Q: The target is a methyltransferase type 11 domain-containing protein from Streptomyces, with this sequence: MSDDWTRDPAAAEPAEGPAWSGSDGAQAFAAVEAATDWLLGYPFVFRALSRRGIGAGSVLVDYGCGPGKVADRAARLLGARVIGVDTSPEMLALARAPGTAVAEFHLVEGGRTGGLADGCADAAMCSHVLASLPDEEAVLSVFTEVRRLLRPGGPFVLLSTDPDCGGTEYASLRIGGPGTVHAPGQGLTVRLRRTDGTWQEVRNHAWPVGRIPGLLERAGFRDVVQERPTVEQALDTADPELVRSRPWTGERERPPLVVTTALAA

The starting nanobody, numbered sequentially along its chain, is: EVQLQASGGGLVQAGGSLRLSCAASRSIASLFAVGWYRQAPGKQRELVASIYSTGRLNYPDSVKGRFAISRDNAENTVYLQMNSLKPEDTAVYYCNTQNFSGKDFWGQGTQVTVSS

Backbone model:
Amino acid sequence: MSDDWTRDPAAAEPAEGPAWSGSDGAQAFAAVEAATDWLLGYPFVFRALSRRGIGAGSVLVDYGCGPGKVADRAARLLGARVIGVDTSPEMLALARAPGTAVAEFHLVEGGRTGGLADGCADAAMCSHVLASLPDEEAVLSVFTEVRRLLRPGGPFVLLSTDPDCGGTEYASLRIGGPGTVHAPGQGLTVRLRRTDGTWQEVRNHAWPVGRIPGLLERAGFRDVVQERPTVEQALDTADPELVRSRPWTGERERPPLVVTTALAA
Amino acid sequence: EVQLQASGGGLVQAGGSLRLSCAASRSIASLFAVGWYRQAPGKQRELVASIYSTGRLNYPDSVKGRFAISRDNAENTVYLQMNSLKPEDTAVYYCNTQNFSGKDFWGQGTQVTVSS
């Protein structure tokens, strides 16, 4: 199935190598607008954490924090002590911007965050990292490291894009083509809207929504719950100016984001 | 869009009590935080009380033990019980809500005046 049904001739070519790798990849990621994520994603991640008691006095790990925008927002909103971790030294360099509310940043090497002890975190969040993982072993390595960092009973909140929402035109996101059903780990081209209105192509890997709970359970999580936030829910949970800024036709018709919450066993 | 209507202000003698109410036009059960702020003439707006979605309460030392915030989710109303009022509590009191995007919403203020 072709993934170029709505190709924007101004779209930048995909970054070379793994998605978002190197200095150029880190800078390209930092320019992503992520409007759909701020409508249907991140506020619901924060809500899931807050409903499970995470706030002032809590330690929260943001696994795959990238340039730190989401971690910074979580720290400011929830009042938690946020620790950002990422495999990219270049992303962490961007994340260490002056004035950040994030308490610490650590590099993940060989699947481990060596500066962080077992059970150091009350909670963890992980946004869009699945899309960069090519196979089940890579996913389990991430989930197992998150489990290691969490105290027993600590919530883990995962934000992912449903790879089977292809063909729908979203404000900041294009996913493959219509009618595509994906094998786990299958390559998938995604287009992300930049803040300047142009589009960045990224090679991702598909992780079907229904496969996520089993992988979490194998990694030592329990009580897996999934929700698919809607624009109607965003009226109360997201920024109302953002909700009013666009018609969100695709997002109303076929909400593309899934929030998966589990507890460390 | 949430709209907030604060009421219950007035003139009261030192040592007295007042109860402020803030009616919200939309559900407050889904909000991250609700709270009260005040602004005295010539001063900056300051936090007086907040209640978070976790149930945690926060008060600055200046009002701790004298003020109590509460909410009634069924009525979409936030309350501030103010006891042992002092002349330095004189201010315009504002209710505030914050959702999970971090967006703040402010009500119109209600004047509280504490006479000596």

A: All structures and outcomes here are computed predictions, and none comes from an assay.

Q: What does the binder substitution Q98N do in CDR3?

A: The candidate is inferior to the start by the score. Q98 rests against target L77, whereas with N98 the binder has no reliable predicted placement. Asparagine is one carbon shorter, so reach may matter.

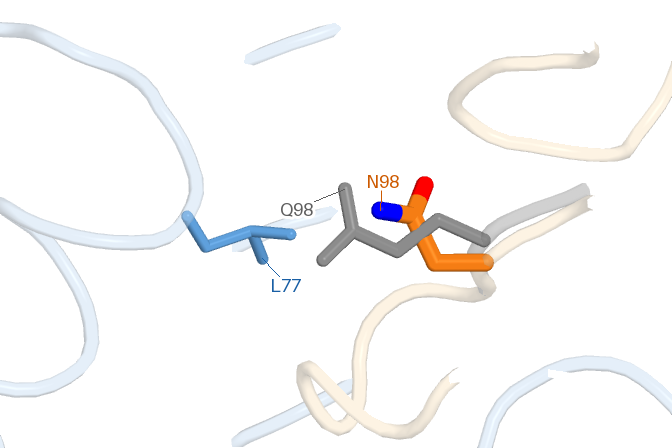
Q98N beside target L77, with the old side chain gray, the new one orange and target residues blue. Dashes in these pictures mark polar contacts in a single prediction; a bond that most other predictions lack is treated as absent in the text.

Q: What about L31R in CDR1?

A: This is expected to be a stronger binder and becomes the best design so far. Leucine only grazes target D236, while arginine lies against it and forms a salt bridge, the likely source of the gain. Binder F100 also replaces Q98 against target L77, and binder S101 loses a backbone hydrogen bond to target R73.

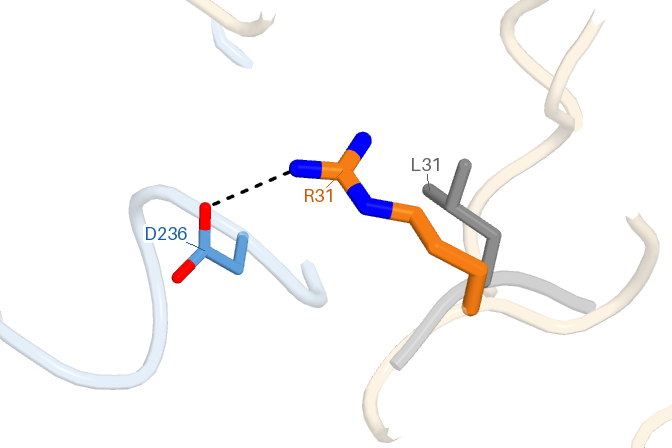
L31R beside target D236.

Q: With R31 in place, how does F105L in CDR3 fare?

A: By the score it is inferior, so F105 stays. The phenylalanine ring sits against target P240, a contact the smaller leucine cannot sustain. Binder R31 also trades its salt bridge for a hydrogen bond to the backbone of target D236.

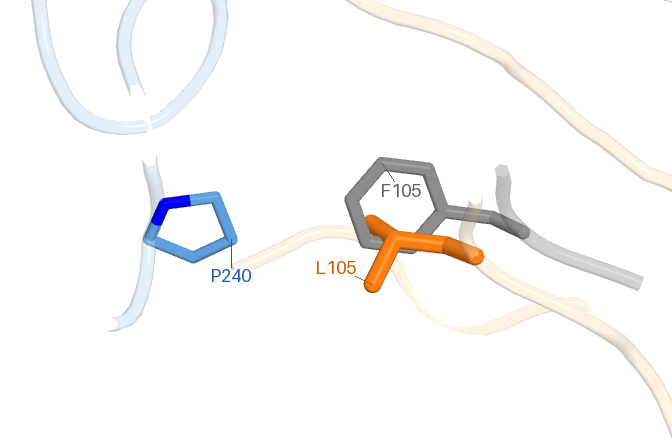
F105L beside target P240.

Q: And S53Q in CDR2?

A: The score is essentially unchanged, and serine stays. Its hydrogen bond to target S50 gives way to glancing contacts with target R47, S50 and R51, suggesting that this bond is dispensable.

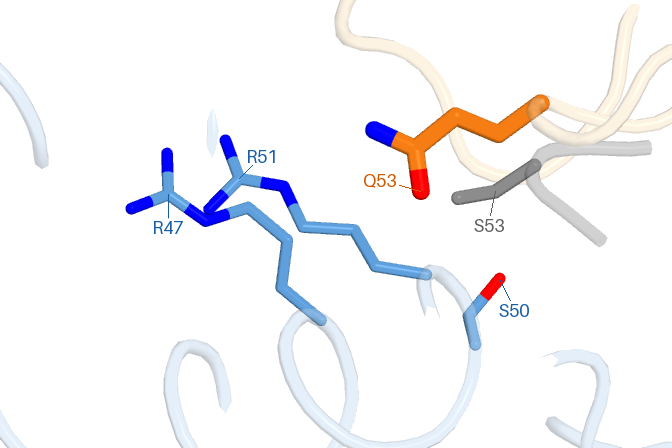
S53Q near target R47, S50 and R51.

Q: What does S53N do at the same position?

A: It too is level by the score and is not adopted. Asparagine preserves the hydrogen bond to target S50, so the position seems to tolerate several neutral polar side chains.

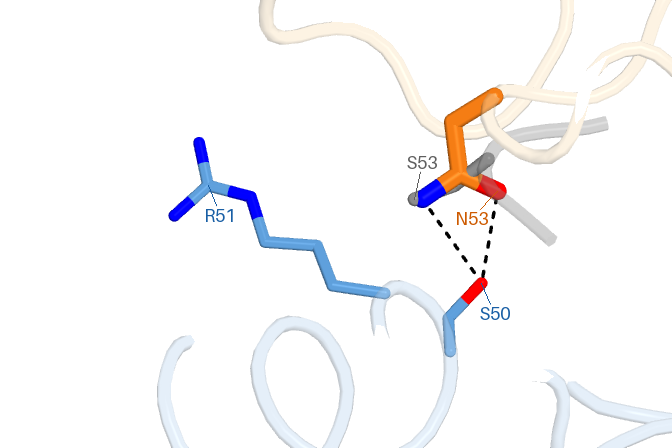
S53N near target S50 and R51.

Q: What happens with F32H in CDR1 and T54G in CDR2 together?

A: The candidate is superior by the score, and both substitutions carry forward. Histidine retains phenylalanine's contact with target L77 and L78, and its polar ring allows hydrogen bonds to target S50 and the L77 backbone. Threonine lies against target S50 and G53, while glycine only brushes S50 and R51. Neither substitution appears alone, so the credit cannot be divided.

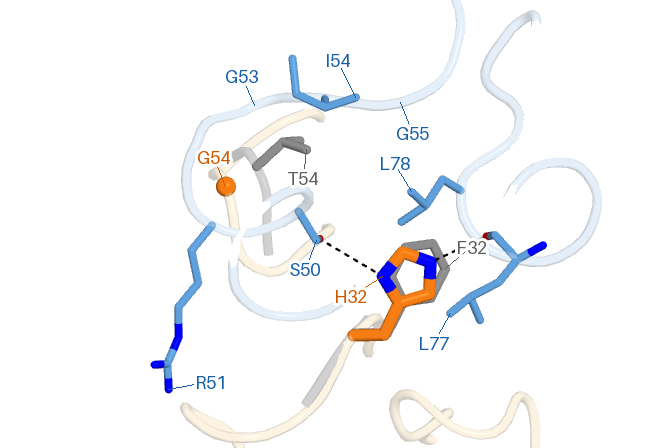
F32H and T54G near target S50, R51, G53, L77 and L78.

Q: How does S30E in CDR1 compare?

A: It is expected to bind about equally well and is not kept. Serine has little target contact, whereas glutamate forms salt bridges with target R47 and R51. The cost of stripping water from these charges may cancel the benefit, and binder F100 also loses contact with target L77.

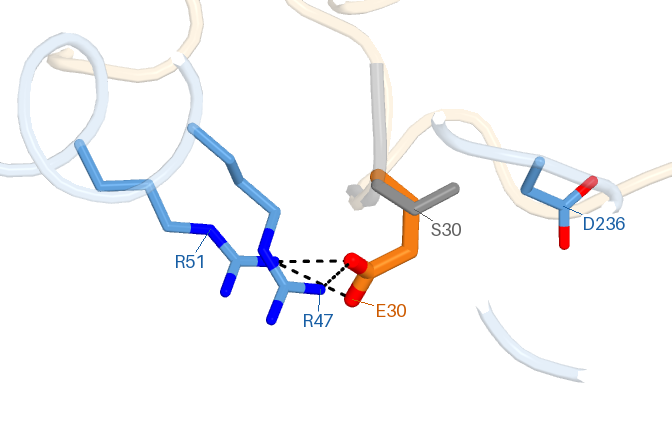
S30E near target R47, R51 and D236.

Q: What comes of S101D in CDR3?

A: A stronger binder is expected, and D101 joins the best design so far. Like serine, aspartate lies against target A238 and D239. Its backbone now hydrogen-bonds to target R73, and that of binder S30 to target T237. Attraction to the positive R73 may outweigh repulsion from nearby D239, though no salt bridge is predicted.

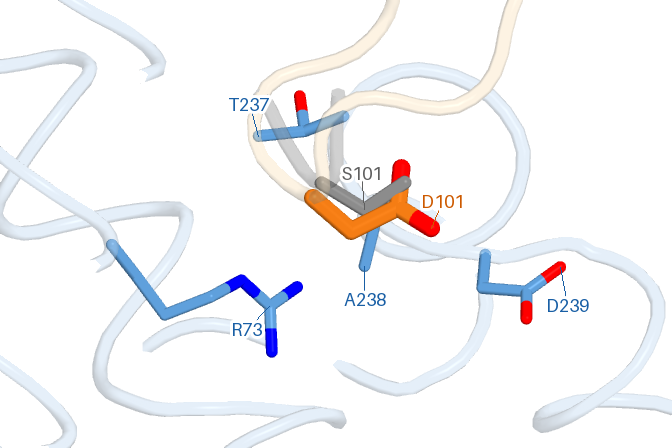
S101D among target R73, T237, A238 and D239.

Q: What about R31K in CDR1?

A: This candidate is far inferior by the score, so arginine stays. Lysine keeps the charge but loses the salt bridge, merely skimming target L235 and D236. Arginine's longer reach and flat, multiply hydrogen-bonding tip probably suit D236 better. Neighbouring binder R26 also loses its salt bridge to target E232.

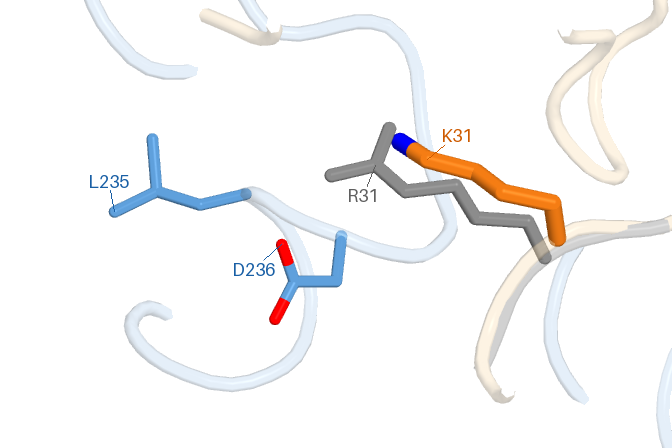
R31K near target L235 and D236.

Q: How does D101M in CDR3 turn out?

A: It is expected to be a much weaker binder and is dropped. Methionine reaches hydrophobic target W38, P43 and F46, but the backbone bond to R73 disappears. Binder R26 also loses target E232 and L235, and binder S30 loses target T237. The new nonpolar contacts apparently do not repay these losses.

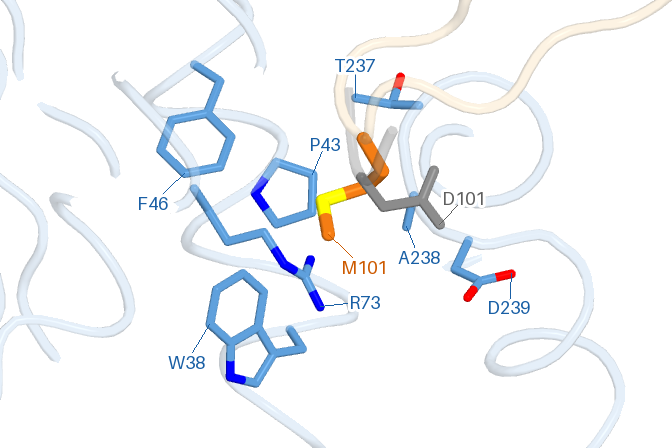
D101M among target W38, P43, F46, R73, A238 and D239.

Q: And R31N in CDR1?

A: The score makes it far inferior to the best design so far. Asparagine is short and neutral, so it cannot reproduce arginine's salt bridge to target D236, and the predicted binding arrangement becomes uncertain.

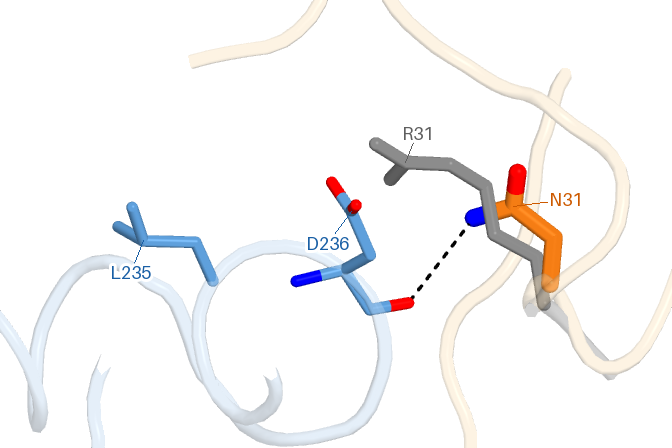
R31N near target L235 and D236.

Q: What do S27R in CDR1 and F105Y in CDR3 do together?

A: A much weaker binder is expected, and neither is kept. Position 27 still only grazes target D236, and tyrosine sits against target P240 as phenylalanine does. Binder R26 and S30 lose contacts, however, including their bonds to target E232 and T237 respectively. Either substitution, or both, could be responsible.

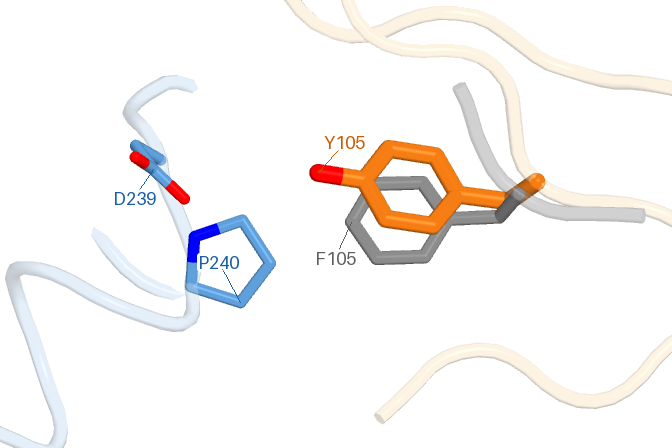
F105Y near target D239 and P240.

Q: What is the effect of K103R in CDR3?

A: It is far inferior by the score, so lysine stays. Both residues form salt bridges with target D239 and E241, and arginine adds contact with P240, so local contacts do not explain the drop. Farther away, binder R26 loses target E232 and L235, which may reflect a shifted fit.

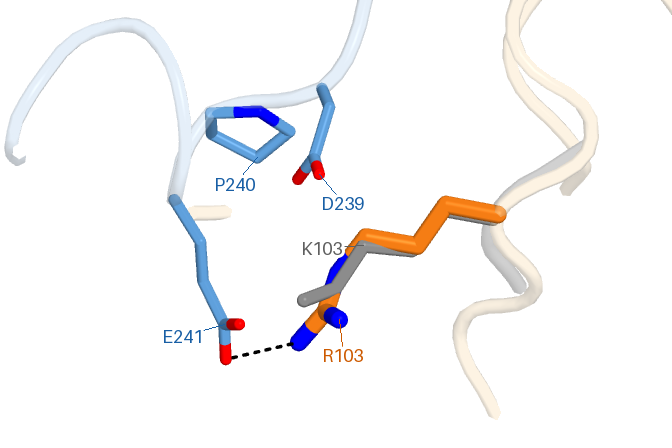
K103R near target D239, P240 and E241.

Q: What about R31L, which restores the starting residue in CDR1?

A: The candidate is expected to be a far weaker binder and is set aside. Leucine offers target D236 neither charge nor side-chain hydrogen bonds, and the model no longer places the binder with confidence.

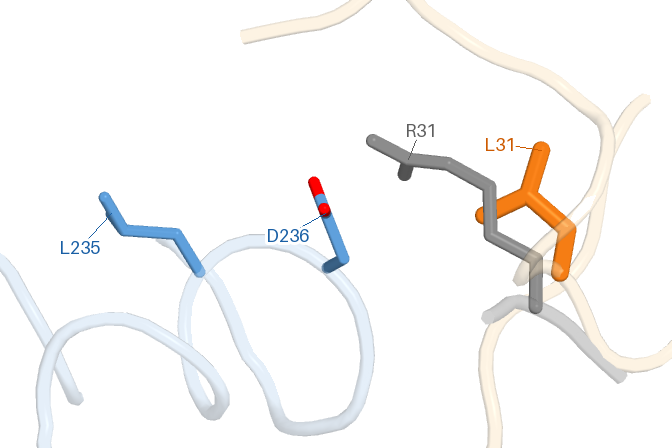
R31L near target L235 and D236.

Q: How does D101A in CDR3 fare?

A: By the score it is inferior, and aspartate remains. Alanine still touches target A238 and D239, but its backbone bonds to T237 instead of R73. Binder K103 also loses its salt bridge to target E241, and binder R26 loses the one to target E232. Removing the like charge beside D239 brings no net benefit, suggesting that aspartate helps position the loop.

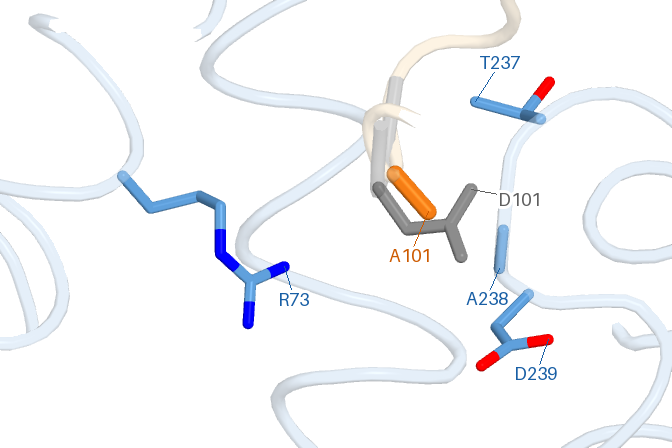
D101A among target R73, T237, A238 and D239.

Q: What does S27N do in CDR1?

A: It is expected to be a weaker binder, so serine stays. Both side chains make only faint contact with target D236, which leaves the decline unexplained.

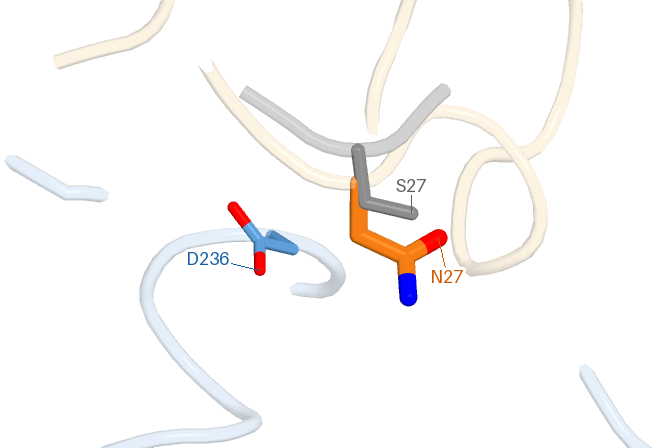
S27N beside target D236.

Q: And S30P in CDR1?

A: The score is about the same, and proline is not adopted. It keeps serine's backbone hydrogen bond to target T237 and adds contact with D236, so the serine side chain seems unnecessary.

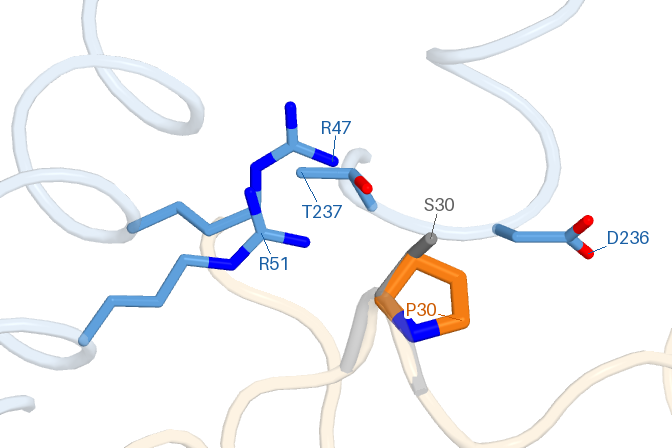
S30P near target R47, R51, D236 and T237.

Q: Which design is best overall?

A: The one carrying L31R, F32H, T54G and S101D is far superior to the start by the score, and its interface is predicted with confidence. Its sequence is: EVQLQASGGGLVQAGGSLRLSCAASRSIASRHAVGWYRQAPGKQRELVASIYSGGRLNYPDSVKGRFAISRDNAENTVYLQMNSLKPEDTAVYYCNTQNFDGKDFWGQGTQVTVSS

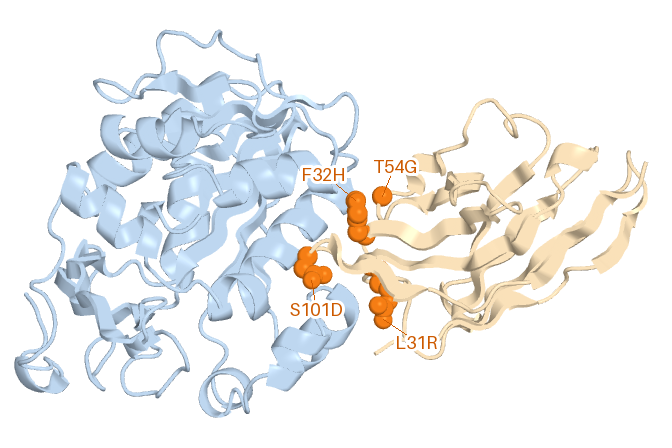
The final complex, with the target pale blue, the binder pale orange and side chains that differ from the start as orange spheres.

Q: What does this target want from a binder?

A: The predictions favor positive side chains along the target's acidic stretch. Binder R26 pairs with target E232 and D236, R31 with D236, and K103 with D239 and E241. Charge alone is not enough, since position 31 prefers arginine and position 103 prefers lysine.

They also favor rings against the nonpolar surfaces: binder F105 on target P240, and binder H32 on target L77, with H32 supported only in combination with G54. Binder F100, never varied, spans target P43, F46, R47, S50, L77 and T237. Aspartate is preferred at binder position 101, where the backbone bonds to target R73.

Binder positions 30 and 53 tolerate the changes tried without improving. The predictions argue against shortening Q98, replacing R31, putting methionine or alanine at 101, removing the ring at 105 or putting asparagine at 27. Several inferior candidates lose the salt bridge between binder R26 and target E232, so a new local contact is best judged alongside what happens across the whole interface.